Biochemist: The target is a DNA circulation N-terminal domain-containing protein from Bacillota, possibly just one domain of it.

Its sequence is: MDKLKYKTFVWPHNPTVYKEEYLREPQYYKGDDGEYYFDAMGDEKLTITGTGAFFGDDAFTQFKKLAKLFQETTPGNLEHPVWGIRYCYLTGLEMTQEPKDNYVSYRFTFTGAQTNGVVPR

The starting minibinder, 81 residues long, is: QVTLFFPRLNDGLIIPSMRVEGDDDDEDEDEKKRRKKIIAEHFEFAIEFLEEQRRKNGNSKSQLLSSKKRLKKQYKEALNQ

Predicted starting complex, target first:
């Protein structure tokens, strides 16, 4: 598989820019003894952003398919040809179109979904 | 350029929005027709999006009407750019 896929949508051409950001913030709690303890097992936040374009007479039709998935409130598999599968919500979407051009530019954001907090093996 | 974006409110409601930027002073008649067609296509899709969201999320009729009114204003502004 050499194409990016989210749920039922397969990118006709992969995004020009694709970025995964992983952030884990330290968490602290106050023990019964009144001391603060560092919890290195805090939640991990995954944010995925990308940009690209859909080309041709059906460019807006391709974007509309993606926008209908944006309306869904359930997470799904984002399948990357190199980095594997991420369970994500589609949380941001934008497109821009110039009258002179036969393409639609897009920008997306995915947010990682936490299934149960289990640390990957 | 014509931008279609989808801001999400605190309650999860998505309000499709459109914006036109730039000047059309150098466009020929075919480009002007294409720009208007693009604006109309974006507006029609945004209306469909709002109606589908109401069916799925149970938004009130007044919320739907208010959102459509805002979108119609954006559409008129886009045509006058």
């Amino acid at each position: 598989m050499d194409k990016l896929k989210y749920k039922t949508f397969v990118w006709p051409h992969n995004p020009t820019v694709y970025k995964e950001e992983y952030l884990r913030e330290p968490q602290y709690y106050k023990g019964d003894d009144g001391e603060y303890y560092f919890d290195a097992m805090g939640d991990e936040k995954l944010t995925i952003t990308g940009t690209g374009a859909f080309f041709g007479d059906d460019a807006f039709t391709q974007f509309k398919k993606l926008a209908k998935l944006f309306q869904e409130t359930t997470p799904g598999n984002l399948e990357h040809p190199v980095w594997g599968i991420r369970y994500c919500y589609l949380t941001g979407l934008e497109m821009t179109q110039e009258p002179k051009d036969n393409y639609v530019s897009y920008r997306f954001t995915f947010t990682g979904a936490q299934t149960n907090g289990v640390v990957p093996r | 350029q014509v931008t279609l974006f989808f801001p999400r409110l605190n309650d999860g409601l998505i309000i499709p929005s459109m914006r036109v930027e730039g000047d059309d002073d150098d466009e020929d008649e075919d480009e002007k027709k294409r720009r208007k067609k693009i604006i109309a296509e974006h507006f029609e899709f945004a209306i469909e999006f709002l109606e589908e969201q109401r069916r799925k999320n149970g938004n009130s009729k007044s919320q739907l009407l208010s959102s459509k009114k805002r979108l119609k204003k954006q559409y008129k502004e886009a045509l006058n750019q």

Where do they meet?

Structural biologist: The binder's first strand pairs with the target strand around Met95 and Gln97. Its first helix runs from the target loop at Pro99 across a helical face bearing Phe60, Ala67 and Gln71. All the structures and outcomes we discuss are computer predictions, not measurements.

Biochemist: With that design as the parent, what does the binder swap E52D do?

Structural biologist: Predicted binding is essentially unchanged. Glu52 on the binder helix rests against target Gln71, whereas the shorter aspartate forms a salt bridge with target Lys68. Binder Glu31 also loses contact with target Lys100. The parent stays.

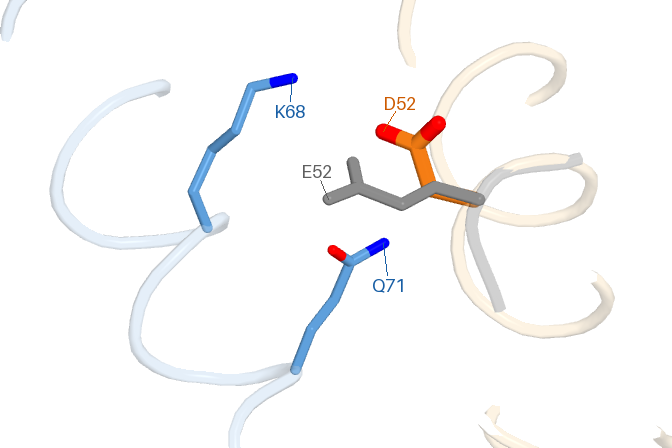
E52D beside target Lys68 and Gln71, with the old side chain gray, the new one orange and target residues blue. Only one of the repeated predictions is pictured each time, with dashes for its possible hydrogen bonds; the discussion ignores those that don't recur across predictions.

Biochemist: What about E41F?

Structural biologist: That is a large predicted loss. Glu41 in the helix lies against target Phe60. Pairing two aromatic rings sounds attractive, but the mutant cannot be placed reliably on the target. Perhaps the rigid ring has no room.

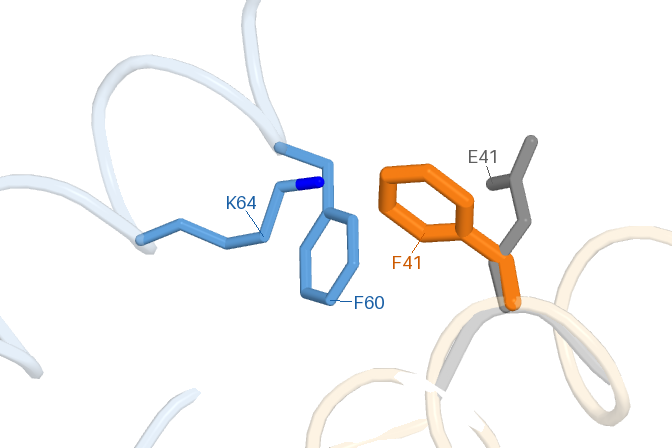
E41F overlaid on the parent's pose, near target Phe60 and Lys64.

Biochemist: And I14N+R35S?

Structural biologist: It comes out behind in the prediction. Binder loop residue 14 still meets target Phe70, and helix residue 35 still meets target Pro99, though binder Thr3 loses its hydrogen bond to target Thr96. Small polar groups may cover those rings less well, but neither swap is isolated.

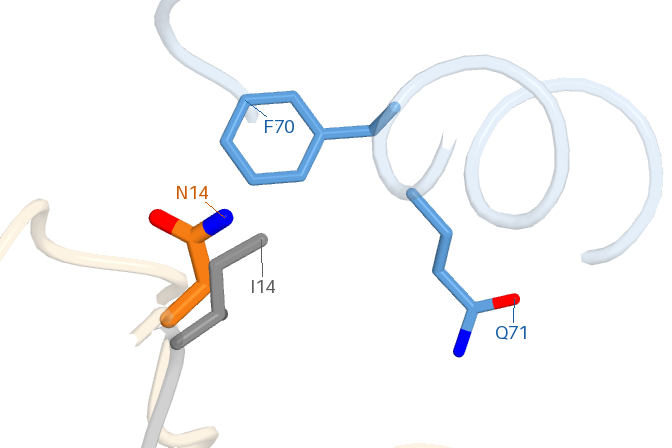
I14N near target Phe70 and Gln71.

Biochemist: How does V2W+I38G fare?

Structural biologist: Predicted binding is weaker. On the binder strand, Trp2 keeps the backbone hydrogen bond to target Gln97 and adds packing from Gln97 to Pro99. Binder His42 also gains contact with Gln97, but Gly38 loses isoleucine's contact there. Glycine might loosen the helix, though either swap could be responsible.

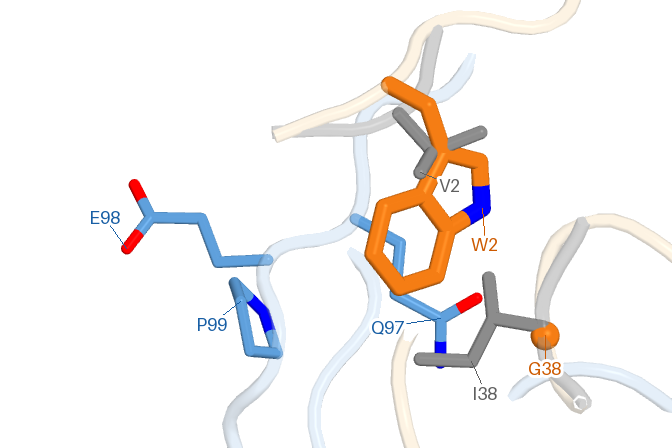
V2W+I38G with target Gln97, Glu98 and Pro99.

Biochemist: What happens with L4W?

Structural biologist: It is predicted to be harmful. Leu4 on the strand meets target Met95 through both backbone hydrogen bonding and packing. With tryptophan, no dependable arrangement emerges, suggesting the ring is too bulky.

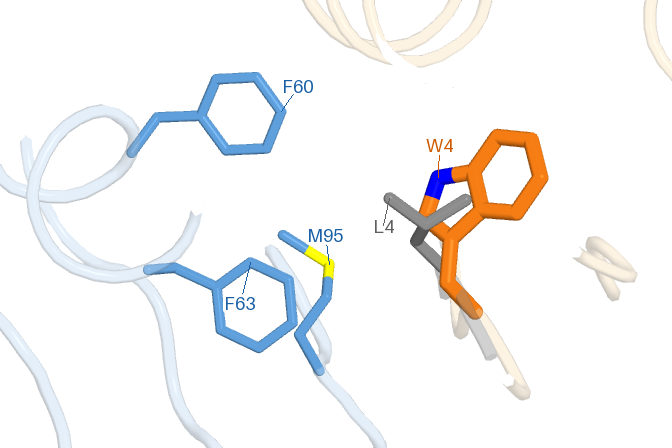
L4W among target Phe60, Phe63 and Met95.

Biochemist: And I38T?

Structural biologist: This one is predicted to be harmless, without displacing the parent. Threonine, branched like isoleucine, keeps the contact with target Gln97 and adds Pro99, while binder Glu31 leaves target Lys100. The position apparently tolerates some polarity.

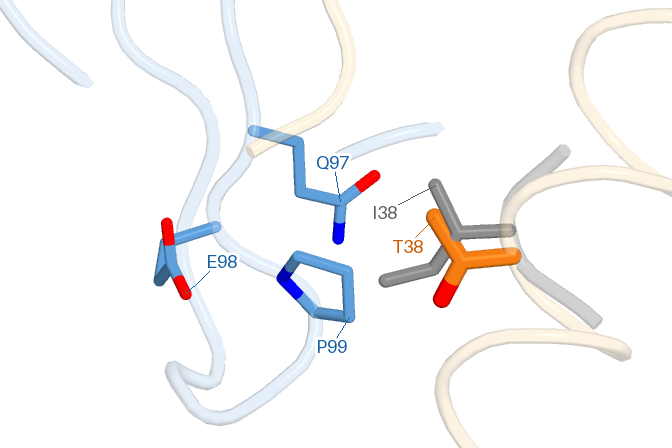
I38T beside target Gln97, Glu98 and Pro99.

Biochemist: What does the charge reversal E27K do?

Structural biologist: The prediction hardly moves, so the parent stays. Glu27, in a binder loop, only grazes target Pro99, and lysine finds no lasting partner. Charge probably matters little this far out.

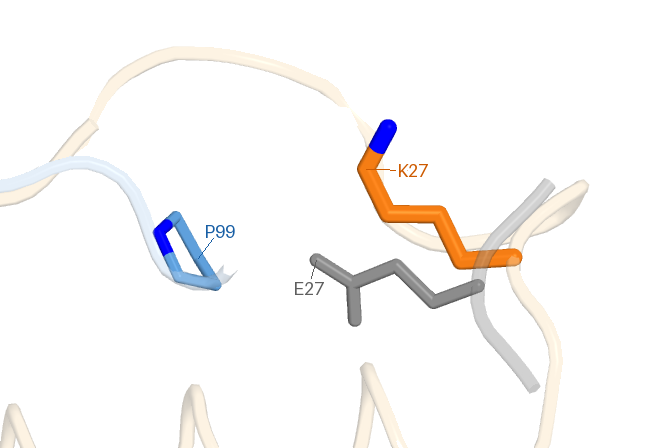
E27K near target Pro99.

Biochemist: How about R34F+F45V?

Structural biologist: Predicted binding is reduced, and the mutant's placement is uncertain. In the parent's helix, Arg34 lies against target Pro99 and hydrogen bonds to its backbone, while Phe45 covers target Phe60, Lys64 and Ala67. A phenylalanine side chain cannot donate that bond and valine has less reach, so either could contribute.

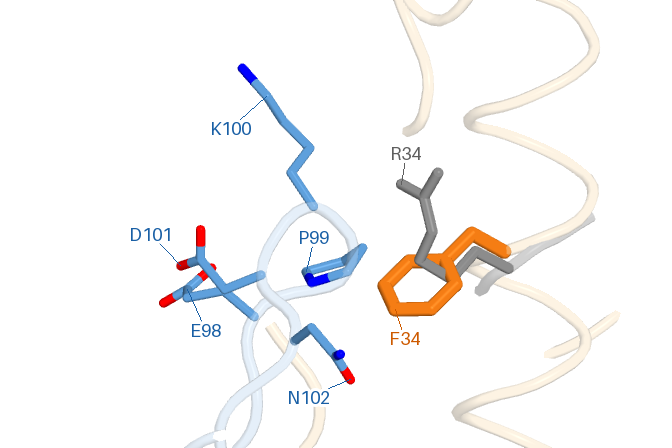
R34F beside the target loop from Glu98 to Asn102.

Biochemist: What comes of Q1G+Q53E?

Structural biologist: A predicted gain, making this the new parent. At the start of the binder strand, Gly1 gives up packing against target Thr96 and Glu98 but keeps its backbone hydrogen bond to Glu98. In the helix, Glu53 hydrogen bonds to target Gln71, which glutamine only brushed. Binder Thr3 loses contact with target Glu94. This pair alone cannot show which swap helps.

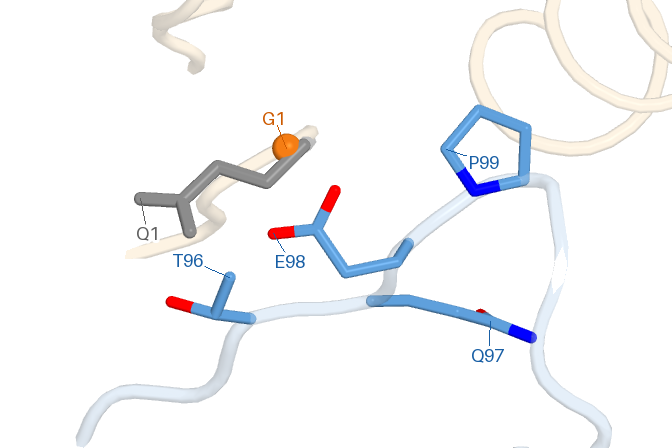
Q1G with target Thr96 through Pro99.

Biochemist: On that parent, what does L4V do?

Structural biologist: Predicted binding is much weaker. Binder Leu4 here touches both Phe60 and Met95 of the target. Valine keeps the Met95 packing and backbone bond but misses Phe60, so leucine's extra reach seems important.

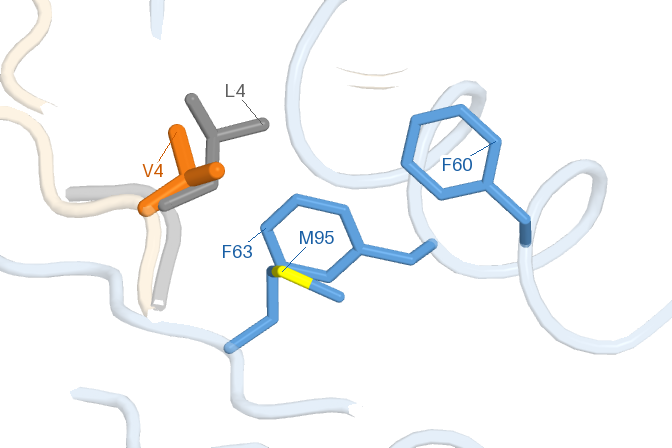
L4V among target Phe60, Phe63 and Met95.

Biochemist: And H42Q?

Structural biologist: It comes out ahead in the prediction and becomes the parent. His42 in the helix contacts target Phe60 and Met95, while glutamine retains only Phe60. A flexible amide may fit more comfortably than a ring, but the contacts do not explain the gain.

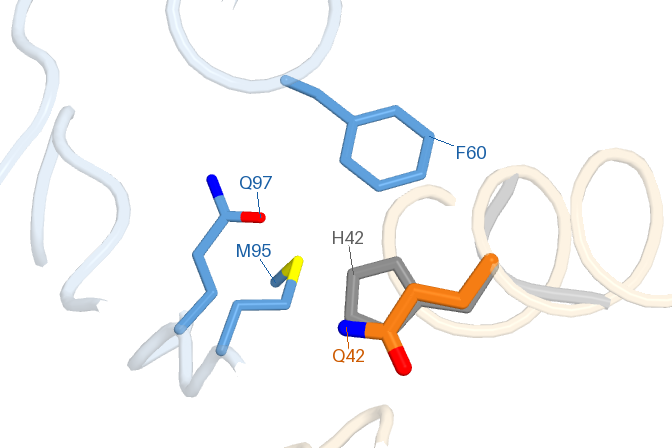
H42Q with target Phe60, Met95 and Gln97.

Biochemist: How does L4W behave in this background?

Structural biologist: It brings a large predicted loss. Like valine, tryptophan keeps both interactions with target Met95 and loses Phe60. Binder Gln42 gains a hydrogen bond to target Gln97, and binder Phe49 reaches target Ala67, without compensating. With smaller and larger residues both falling behind, shape appears decisive.

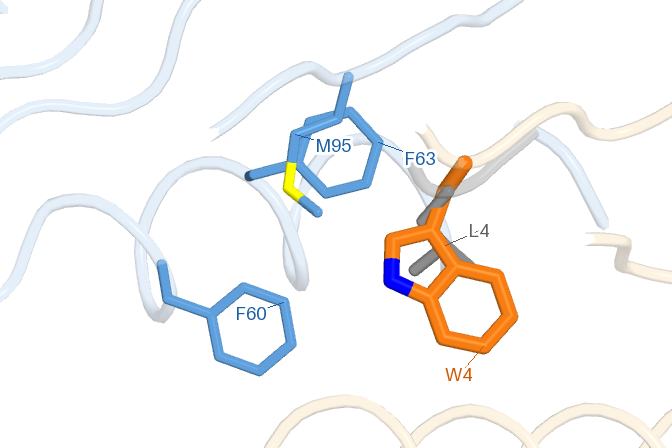
L4W beside target Phe60, Phe63 and Met95.

Biochemist: What about T3S+F5I?

Structural biologist: Predicted binding is about level, and the parent is retained. On the binder strand, serine preserves the hydrogen bond to target Thr96, and isoleucine replaces phenylalanine against target Glu94. Binder Phe49 also picks up target Ala67. The ring at position 5 seems dispensable here.

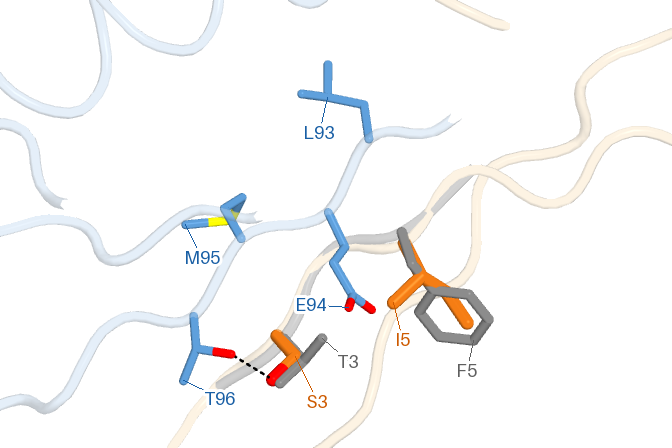
T3S+F5I along target Leu93 through Thr96.

Biochemist: And T3S alone?

Structural biologist: It is predicted to be neutral and is not carried forward. Serine hydrogen bonds to target Thr96 and also nestles against it, suggesting that threonine's methyl group adds little.

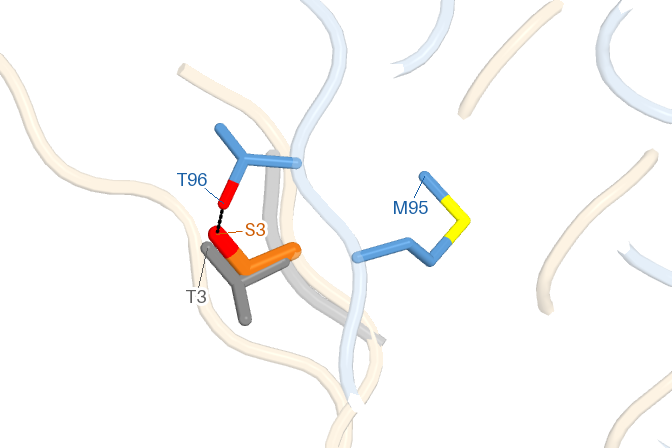
T3S next to target Met95 and Thr96.

Biochemist: What does the reversion E53Q do?

Structural biologist: Predicted binding is improved, and this mutant becomes the parent. The hydrogen bond to target Gln71 gives way to a glancing contact, so the contacts offer no clear explanation. Perhaps the bond did not repay stripping water from a charged group. This hints that Q1G drove the earlier gain, although the background has since changed.

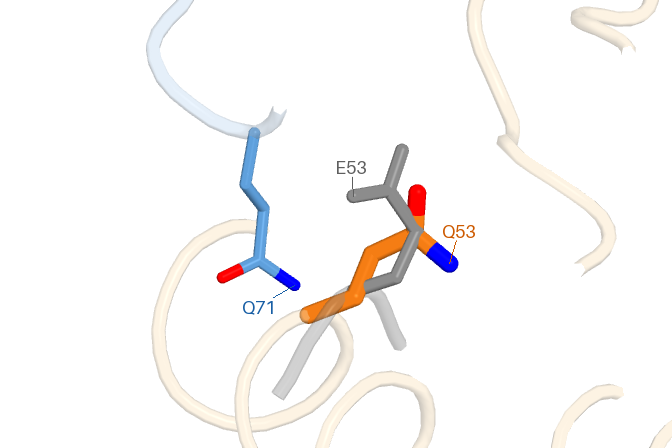
E53Q beside target Gln71.

Biochemist: How does E52D fare on this parent?

Structural biologist: Again, predicted binding is about the same, so Glu52 stays. The shorter side chain only skims target Gln71, and the earlier salt bridge does not appear. Close packing here seems to contribute little.

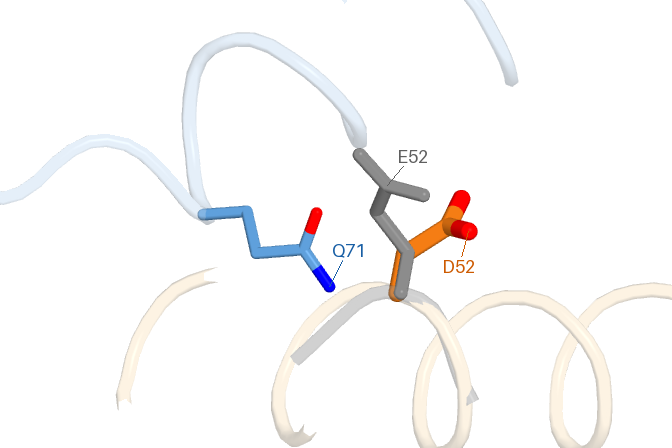
E52D near target Gln71.

Biochemist: And R8K+Q53E?

Structural biologist: The pair falls behind in the prediction. Arg8, in a binder loop, has marginal contact with target Phe70 and Leu90, and lysine holds none consistently. Glu53 this time merely brushes target Gln71. Since Q53E undoes a helpful swap, it could account for the loss without any harm from R8K.

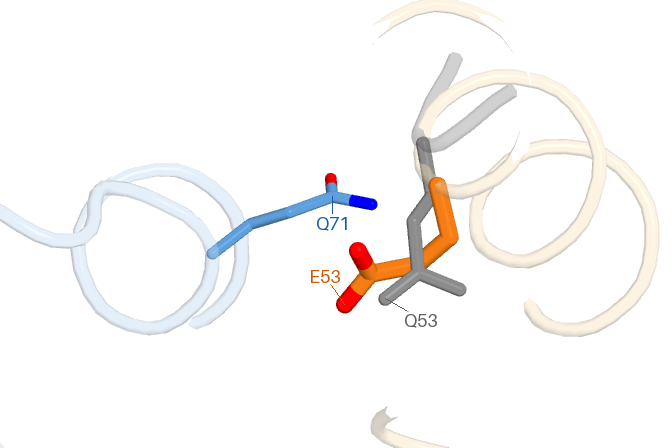
Q53E next to target Gln71.

Biochemist: Which design is best overall?

Structural biologist: The one carrying Q1G+H42Q. It comes out far ahead of the start in the prediction, with a confidently modelled interface.

Its sequence is: GVTLFFPRLNDGLIIPSMRVEGDDDDEDEDEKKRRKKIIAEQFEFAIEFLEEQRRKNGNSKSQLLSSKKRLKKQYKEALNQ

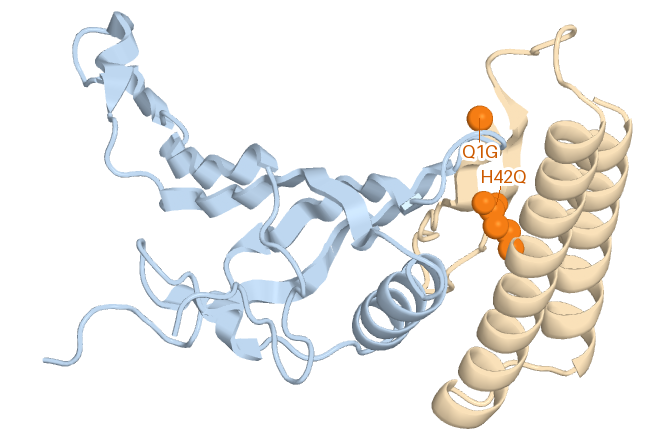
The whole final complex, with the target pale blue, the binder pale orange and side chains that differ from the start as orange spheres.

Biochemist: So what does this target want from a binder?

Structural biologist: The predictions favor a strand whose backbone pairs with target Gln97 and Met95 through binder Val2 and Leu4. Leucine at position 4 is the clearest preference, spanning target Met95 and Phe60. A small hydroxyl side chain suits binder position 3, and glutamine beats histidine at 42. Glycine at 1 is probably helpful too.

The best design also sets binder Phe6 against target Phe63, Phe70 and Leu93, and binder Phe49 against target Gln71, though neither is varied. Binder Val2, Ile14, Arg34, Arg35 and Phe45 are worth keeping, as is isoleucine or threonine at 38, with the caveat that the predicted losses there come from paired swaps. Binder positions 5, 27 and 52 look more forgiving.

The predictions disfavor valine or tryptophan at binder position 4, phenylalanine at 41, and glutamate in place of glutamine at 53. They appear to reward a close fit around target Phor Phe60 and Met95 more than added bulk or extra polar bonds at the rim.